# An antibody Fv against an immunoglobulin-like domain from Brochothrix thermosphacta

A phenylalanine lay exposed on a β-strand of the target, an immunoglobulin-like domain-containing protein from Brochothrix thermosphacta. Around it were mostly polar side chains, and the sequence ended in a run of glutamates. All the structures and binding outcomes described here were computed, not measured.

Target sequence: MSTKRPEPPTIKPNPFYENKTGINGKYTGEINHAIAFLNNSAKAKGGTFSNGNFFYYIGSGVTINDKLEIQGYDINSQPVTEKINIEILKATTEEE

Starting antibody Fv: VH: EVQLVESGGGVVQPGGSLRLSCAASGFTSDLGRMSWIRQAPGKGLEWVSGIRRRGNKTYYRDSVKGRFTISRDNSRKTLYLQMNSLRAEDTAVYYCAREDEKYYDSFGLAYWGQGTTVTVSS VL: DIVMTQTPLSLPVTPGEPASISCRSNQDLDDPIYPMSLEWYLQKPGQSPRLLIYKIFLRASGVPDRFSGSGAGTDFTLRISRVEAEDVGVYYCMQSLKRPYTFGQGTKVDIK

The two are predicted to dock like this:
Amino acid sequence: MSTKRPEPPTIKPNPFYENKTGINGKYTGEINHAIAFLNNSAKAKGGTFSNGNFFYYIGSGVTINDKLEIQGYDINSQPVTEKINIEILKATTEEE
Amino acid sequence: EVQLVESGGGVVQPGGSLRLSCAASGFTSDLGRMSWIRQAPGKGLEWVSGIRRRGNKTYYRDSVKGRFTISRDNSRKTLYLQMNSLRAEDTAVYYCAREDEKYYDSFGLAYWGQGTTVTVSS
Amino acid sequence: DIVMTQTPLSLPVTPGEPASISCRSNQDLDDPIYPMSLEWYLQKPGQSPRLLIYKIFLRASGVPDRFSGSGAGTDFTLRISRVEAEDVGVYYCMQSLKRPYTFGQGTKVDIK
Repeated sequence: MSTKRPEPPTIKPNPFYENKTGINGKYTGEINHAIAFLNNSAKAKGGTFSNGNFFYYIGSGVTINDKLEIQGYDINSQPVTEKINIEILKATTEEE
Repeated sequence: EVQLVESGGGVVQPGGSLRLSCAASGFTSDLGRMSWIRQAPGKGLEWVSGIRRRGNKTYYRDSVKGRFTISRDNSRKTLYLQMNSLRAEDTAVYYCAREDEKYYDSFGLAYWGQGTTVTVSS
Repeated sequence: DIVMTQTPLSLPVTPGEPASISCRSNQDLDDPIYPMSLEWYLQKPGQSPRLLIYKIFLRASGVPDRFSGSGAGTDFTLRISRVEAEDVGVYYCMQSLKRPYTFGQGTKVDIK
């Protein structure tokens, strides 16, 4: 059985480096905003989605020992993606 | 109010030297990464050199490498550009600029000084 | 070095109308560690450059919402939804992915 409706939205975050303050990545479909979850605790509604790229400001303090996820929402605040786990990597060696 | 102020520009003959300074004030955190950008008369912007927060790594465009030296004095919140073996093509307004703090994950040049003019002519 | 190419180089505009500036890189700017390393600057006559847009589409502090950025990969656009007289000047894109950072040639925006 085949449908002709658009594919569900996707959100594909890059790995998160522990000294960064933003989650970056790619997305498809219509996503209005996102919520990140830090150790199962929902963070603020946010995120800017434009032309297949997104950025979500999470702030400082995320470490390699944390659990980090993100989920995309439509304009009616209904989730339109799964919660996606974000791999946290050691801080970069550059002080930048 | 946050401010970057360049100084040390002037008129010099080819082969001469100048030292530019950029004084920073009003910033509540360390200055992070900084850069020099130049603009020849009637031309576009050209990134010249950059330096990490601690001064332990420096970067140059190829045309100035070996002639220009970027440095910083963090206790005085001052950035420097030592320019040796100057050539006519180095004639430009020189701007210092500060990248965003690393906590915003951006390398955009968020703060600029007013510029100082370097003229290399015979 | 990454080469940034802007079009058009000269853009006469009518106040109240939209305007767009294109910026193209000769290398893909996608990067898993530092994605979206593209900025836009405005240099008004007699002034230092001012950051307008960073991370392709984020507005810097104090930049009016009539300015927007978009793009991916090698193709990027700055759009002004309704041009105002104060928007005259030279617009530059810059890539900040790899040193040396490099600017486009600039687009001079002027009132017709």

Binder residues carry H: for the heavy chain or L: for the light chain, and target residues have no prefix. Numbering is sequential along each chain.

In the starting model, the light chain covered that phenylalanine, F55, and the neighbouring strands. CDR-L1 and CDR-H3 met the loop around K20, while heavy-chain arginines reached the acidic tail, E94 to E96. Each mutant was made from the best design so far, called the template, and compared with it.

## L:F57→S

L:F57, in CDR-L2, rested against target residues T48, S50, N53 and F54. Its replacement with serine was predicted to be very damaging. No reliable bound pose emerged, probably because a small hydroxyl side chain could not cover the strand surface that the ring had buried.

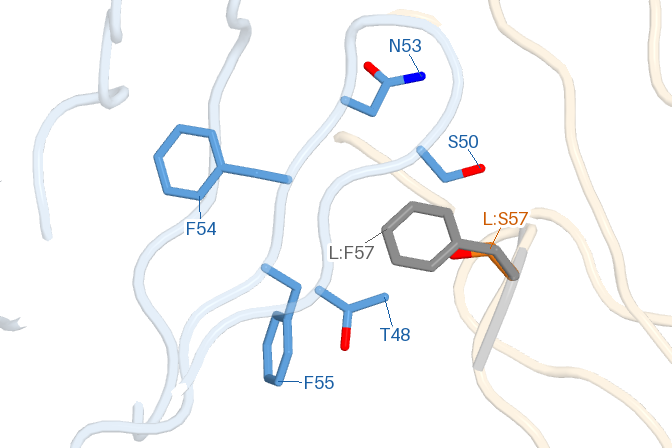
L:F57→S laid onto the earlier pose beside T48, S50, N53, F54 and F55, with the old side chain gray, the new one orange and target residues blue. The close-ups each come from a single predicted structure, whose polar contacts are dashed; a bond that most other predictions lack is treated as absent in the text.

## H:Y103→E

The CDR-H3 tyrosine H:Y103 leaned on T21. Glutamate was predicted to be harmless here, though no better. It made no lasting contact with the target, and the salt bridge between L:D30 and K26 also disappeared. Neither lost contact seemed essential.

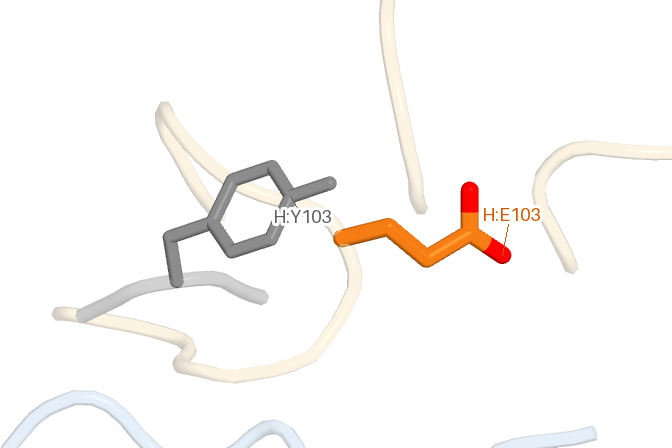
H:Y103→E, with the old binder laid onto the new pose and no target residue close enough to draw.

## H:R33→I and L:I33→V

H:R33, in CDR-H1, lay against E96 and hydrogen-bonded to its backbone. L:I33, in CDR-L1, touched Y17 and bonded to K20 through its own backbone. Together, the replacements had a negative predicted effect, and the model could not place the mutant with confidence. Isoleucine cannot donate arginine's side-chain hydrogen bonds, and valine has less reach than isoleucine. Either change could have been responsible.

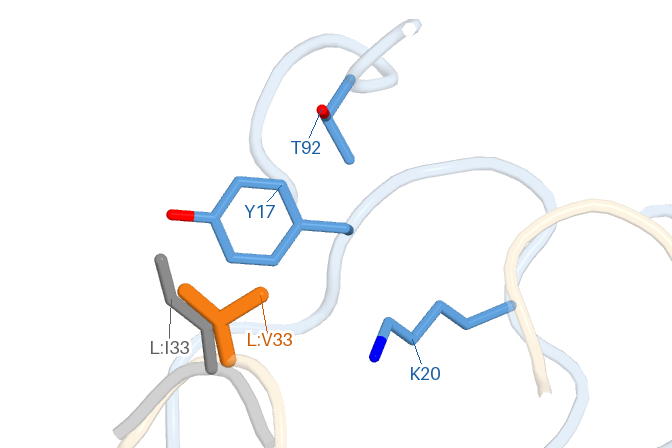
L:I33→V with Y17, K20 and T92.

## L:P32→L

L:P32 only grazed N14 from CDR-L1. With leucine there, the mutant scored level with the template. The new side chain settled against N14 and P15, but this extra contact at the rim of the site apparently added little.

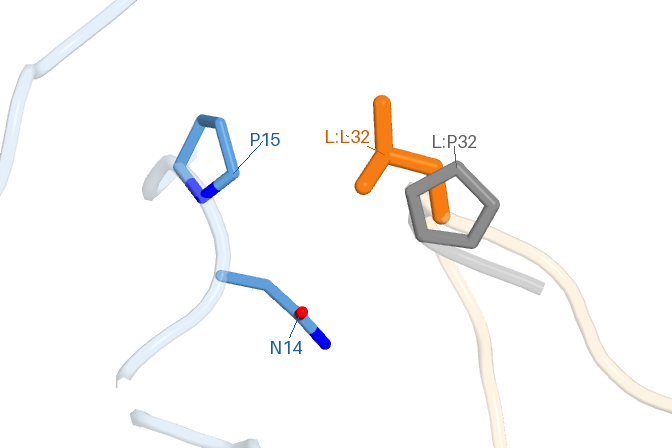
L:P32→L beside N14 and P15.

## H:R52→N

In CDR-H2, H:R52 ran alongside E94 and E95 and formed a salt bridge with E96. Asparagine was predicted to be tolerated, without any gain. It merely brushed E96, but H:R54 took up a salt bridge with that glutamate, which may have compensated. Elsewhere, H:Y104 reached F55 and H:D105 pressed against T21, while the backbone of L:G71 lost its hydrogen bond to N53.

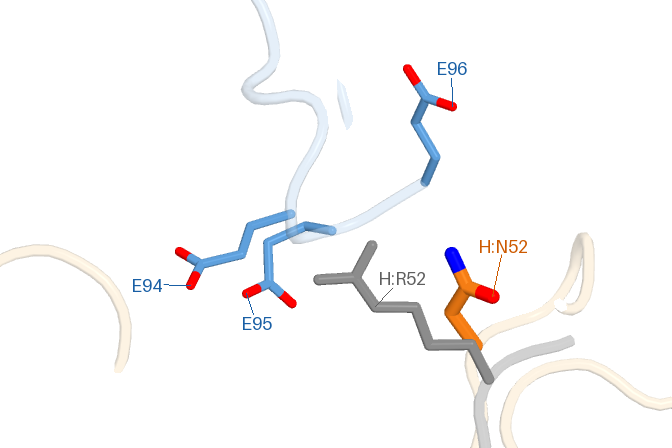
H:R52→N with E94, E95 and E96.

## L:P32→R

The proline that skimmed N14 was next exchanged for arginine. The predicted effect was neutral. Arginine made only glancing contact with P15 and Y17, neither of which offered a negative charge to pair with.

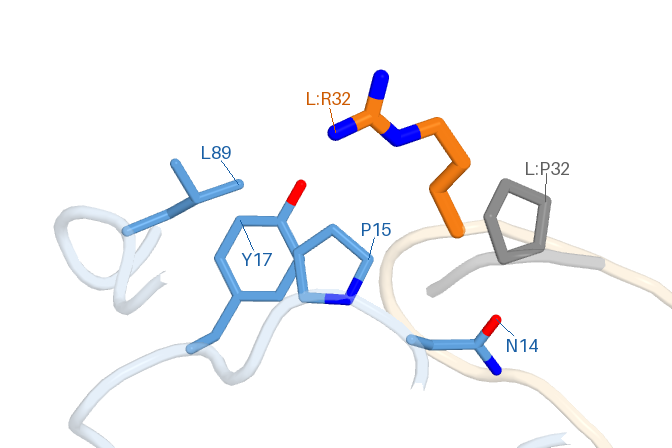
L:P32→R among N14, P15, Y17 and L89.

## H:R52→K

Lysine kept the positive charge of H:R52, the arginine that lay along the tail and paired with E96. Predicted binding was essentially unchanged. The lysine hydrogen-bonded to the backbone of E94 instead, suggesting that the tail offered several roughly equivalent ways to make contact.

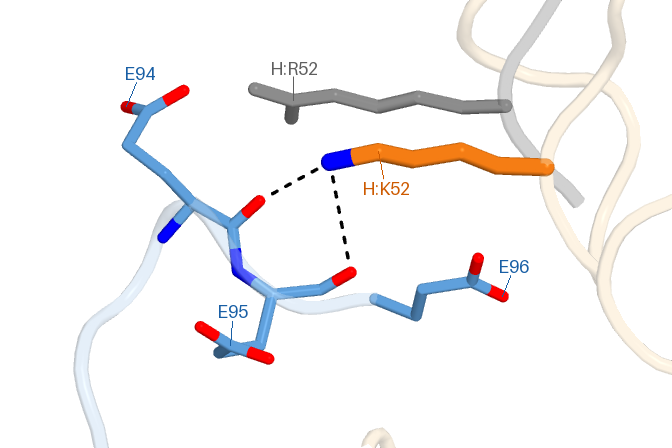
H:R52→K next to E94, E95 and E96.

## L:I33→E

L:I33 had a hydrophobic contact with Y17 and a backbone hydrogen bond to K20. Glutamate was predicted to be highly advantageous, and this mutant became the template. L:E33 still lay against Y17, but it also touched T92 and formed a hydrogen bond with it, while the bond to K20 dropped out. Its methylenes could probably do some of isoleucine's packing while its carboxylate reached a polar partner, bridging two loops of the target.

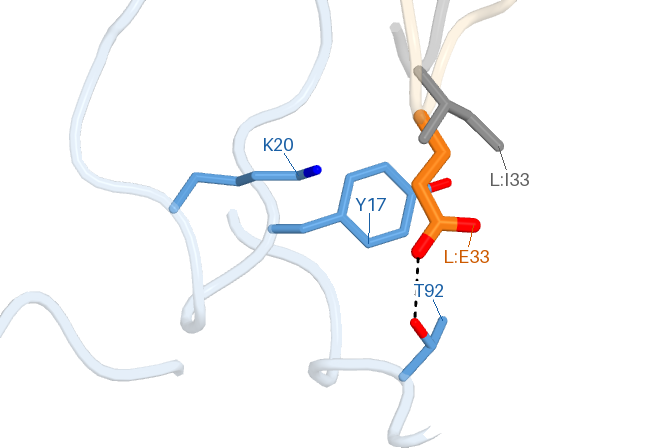
L:I33→E with Y17, K20 and T92.

## L:E33→K and L:L58→R

L:E33 now spanned Y17 and T92, and L:L58, in CDR-L2, sat on T48 and F55. The double mutant scored far below the template. It had no dependable predicted pose. Lysine could not accept a hydrogen bond as glutamate could, and arginine put a bulky charged group where leucine had fitted against a ring. Their separate effects remained unknown.

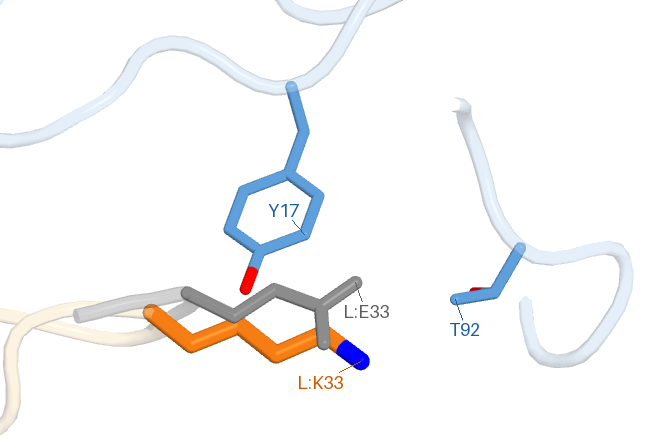
L:E33→K near Y17 and T92.

## L:P35→D

L:P35, in CDR-L1, rested on the strand residue N24. The predicted effect of aspartate was strongly negative, and no convincing complex was found. Proline restricts the backbone, so its loss may have loosened the loop carrying L:E33. Burying a carboxylate against the strand could also have been costly.

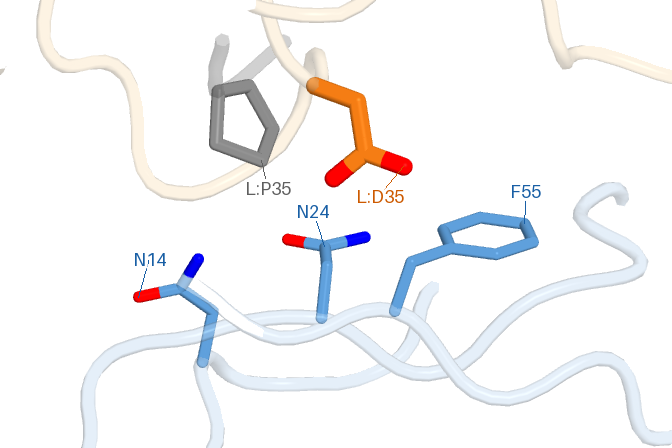
L:P35→D laid onto the earlier pose, with N14, N24 and F55.

## H:R52→I and L:L58→N

In this template, H:R52 hydrogen-bonded to the backbone of E94, while L:L58 covered T48 and F55. Replacing both was predicted to be very harmful. H:I52 lay against E95, and L:N58 kept contact with F55 and formed a hydrogen bond to T48. That new bond did not rescue the mutant. Since H:R52 had already tolerated two replacements, the loss of leucine's hydrophobic cover was the likelier cause, though it was not tested alone.

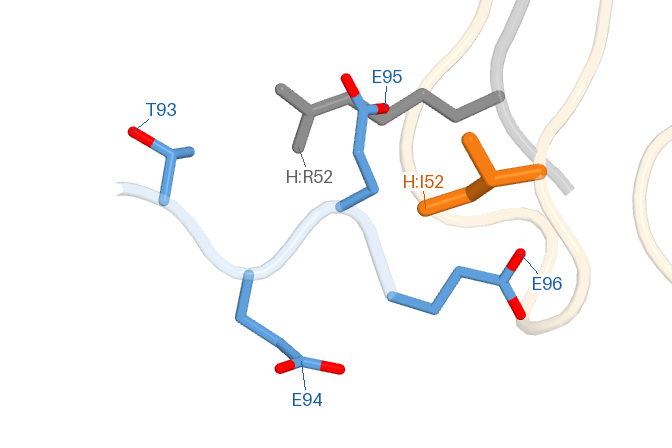
H:R52→I with T93, E94, E95 and E96.

## H:E101→L

H:E101, in CDR-H3, had no consistent contact with the target. Leucine was predicted to be helpful and was carried into the template. It nestled against E96, as H:R33 now did too, and L:E33 gained a hydrogen bond to N19 and contact with A91. Removing a negative charge near the acidic tail probably eased repulsion, while leucine supplied a surface for the nonpolar part of E96.

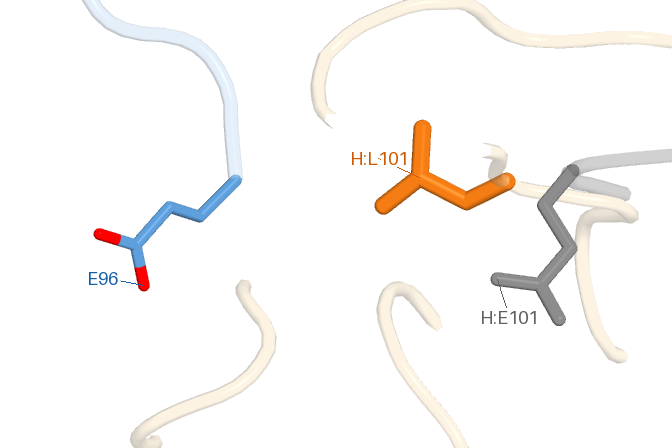
H:E101→L beside E96.

## H:R52→I and L:Y34→N

H:R52 now formed a salt bridge with E95. L:Y34, in CDR-L1, lay against K20 and hydrogen-bonded to T93. The mutant scored above the template, so both replacements were kept. H:I52 rested on E95 and E96, and L:N34 made a hydrogen bond to K20. H:Y59 gained a hydrogen bond to E95, and the backbone of H:Y104 bonded to K20 and to the backbone of N19, although L:E33 lost its bond to N19. The smaller side chains may have let CDR-H3 settle closer, but neither replacement could be credited alone.

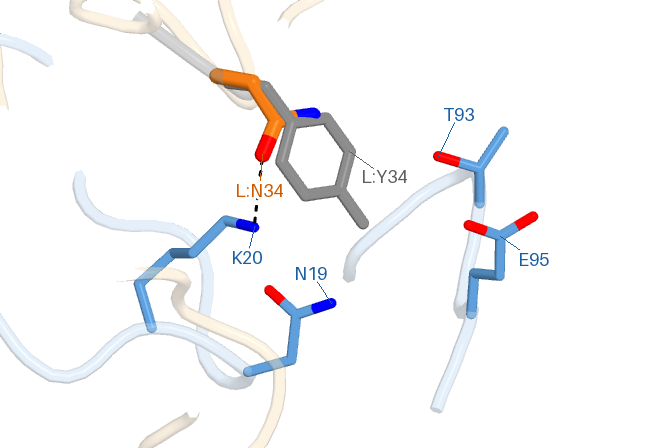
L:Y34→N with N19, K20, T93 and E95.

## H:D105→Y

From CDR-H3, H:D105 fitted against K20 and T21 and hydrogen-bonded to both the backbone and side chain of T21. Tyrosine was predicted to be severely damaging. The model no longer gave a trustworthy pose. A short carboxylate suits such a cluster of hydrogen-bond donors, whereas the large ring probably broke those bonds and crowded the loop.

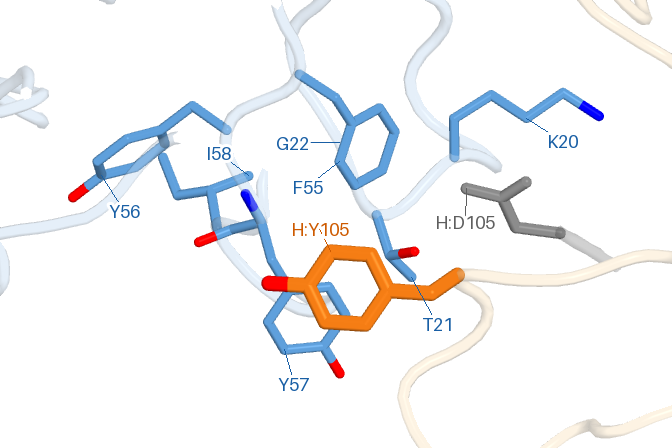
H:D105→Y laid onto the earlier pose, with K20, T21, G22, F55, Y56, Y57 and I58.

## L:P32→D

By this stage, L:P32 lay against Y17. Aspartate made no appreciable difference to predicted binding. It kept the same contact, and like leucine and arginine before it, suggested that this position had little chemical preference.

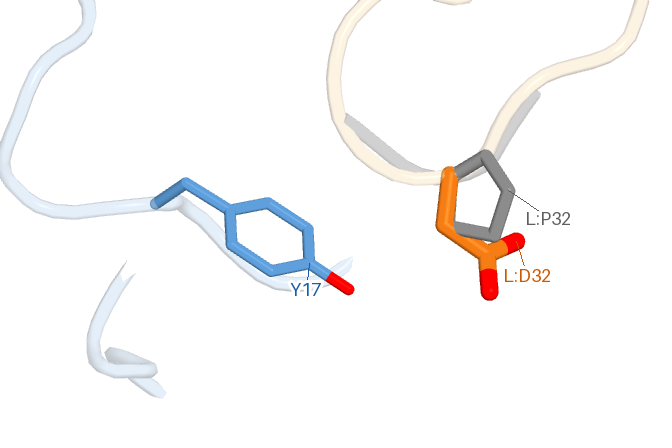
L:P32→D beside Y17.

## H:Y59→P

H:Y59, in CDR-H2, touched E95 and hydrogen-bonded to it. The proline mutant scored about the same as the template. Proline had no stable target contact, while L:E33 picked up a hydrogen bond to the backbone of T93. That bond may have offset the loss, or the tyrosine may have contributed little.

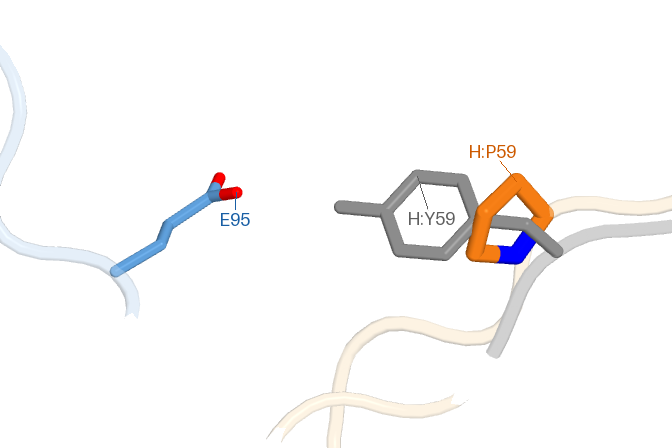
H:Y59→P near E95.

## H:Y59→F

Phenylalanine kept the ring of H:Y59 but removed the hydroxyl that bonded to E95. This replacement was predicted to be tolerated, with no advantage. The ring only just reached E95. Together with the proline result, this suggested that the hydrogen bond was dispensable, perhaps because water could serve E95 equally well.

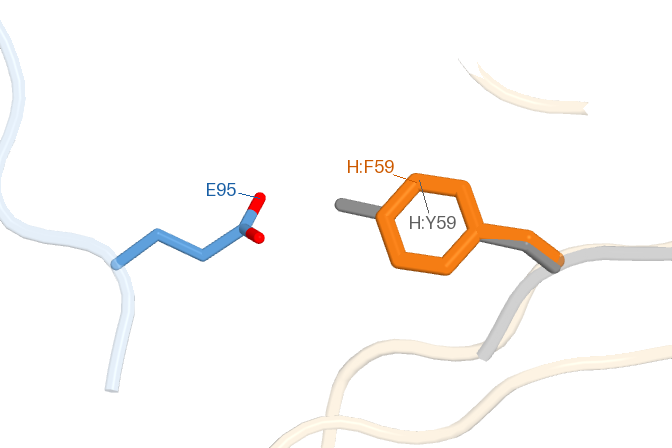
H:Y59→F near E95.

## H:L101→M

H:L101 sat against E96 in the template. With methionine, the predicted effect was negligible. Contact with E96 became faint, which suggested that the earlier gain at this position owed more to removing a negative charge than to leucine's exact fit.

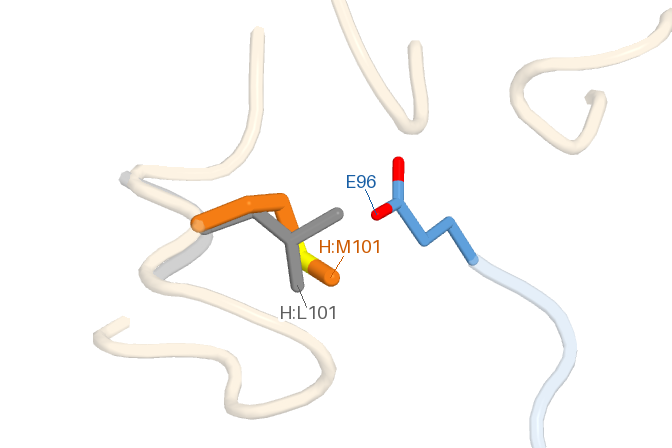
H:L101→M beside E96.

## The final design

The best design carried L:I33→E, H:E101→L, H:R52→I and L:Y34→N. Its predicted binding was far better than that of the starting Fv, and its interface was modelled with confidence.

Final sequence: VH: EVQLVESGGGVVQPGGSLRLSCAASGFTSDLGRMSWIRQAPGKGLEWVSGIIRRGNKTYYRDSVKGRFTISRDNSRKTLYLQMNSLRAEDTAVYYCAREDLKYYDSFGLAYWGQGTTVTVSS VL: DIVMTQTPLSLPVTPGEPASISCRSNQDLDDPENPMSLEWYLQKPGQSPRLLIYKIFLRASGVPDRFSGSGAGTDFTLRISRVEAEDVGVYYCMQSLKRPYTFGQGTKVDIK

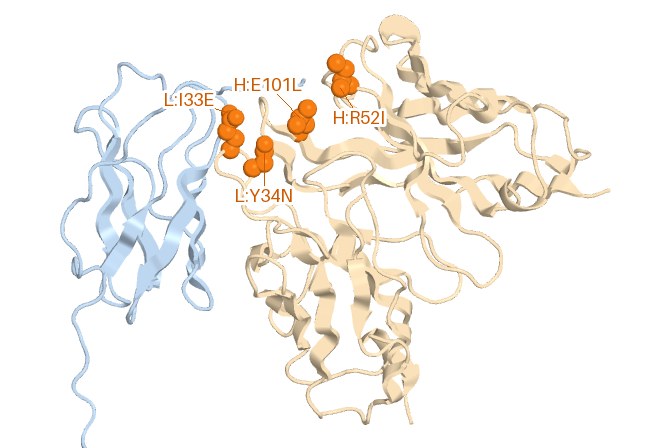
The whole final complex, with the target pale blue, the binder pale orange and side chains that differ from the start as orange spheres.

## What this target wants from a binder

On the strands around F55, the predictions favored hydrophobic cover. L:F57 spread a large ring over T48, S50, N53, F54 and F55, with L:L58 beside it and L:M36 and H:F107 also touching F55. Serine at L:57 was strongly disfavored. Polar or charged residues at L:58 looked risky too, although they were tried only alongside other replacements.

At the loops, the predictions favored well-placed hydrogen-bond acceptors: glutamate at L:33 to bridge Y17 and T92, and compact aspartate at H:105 to hold T21. Asparagine at L:34 bonded to K20, though its benefit was seen only together with H:I52. A bulky ring at H:105 and aspartate in place of L:P35 were both changes to avoid.

Near the acidic tail, the predictions favored an uncharged, hydrophobic side chain over glutamate at H:101, with leucine and methionine about equal. H:R33 kept its hold on the tail, but its importance was never isolated. A positive charge was not required at H:52, and L:32, H:59 and H:103 accepted the single replacements tried without a predicted gain. Overall, the predictions favored keeping the F55 patch covered, satisfying the polar groups of the loops and keeping negative charge away from the terminal glutamates.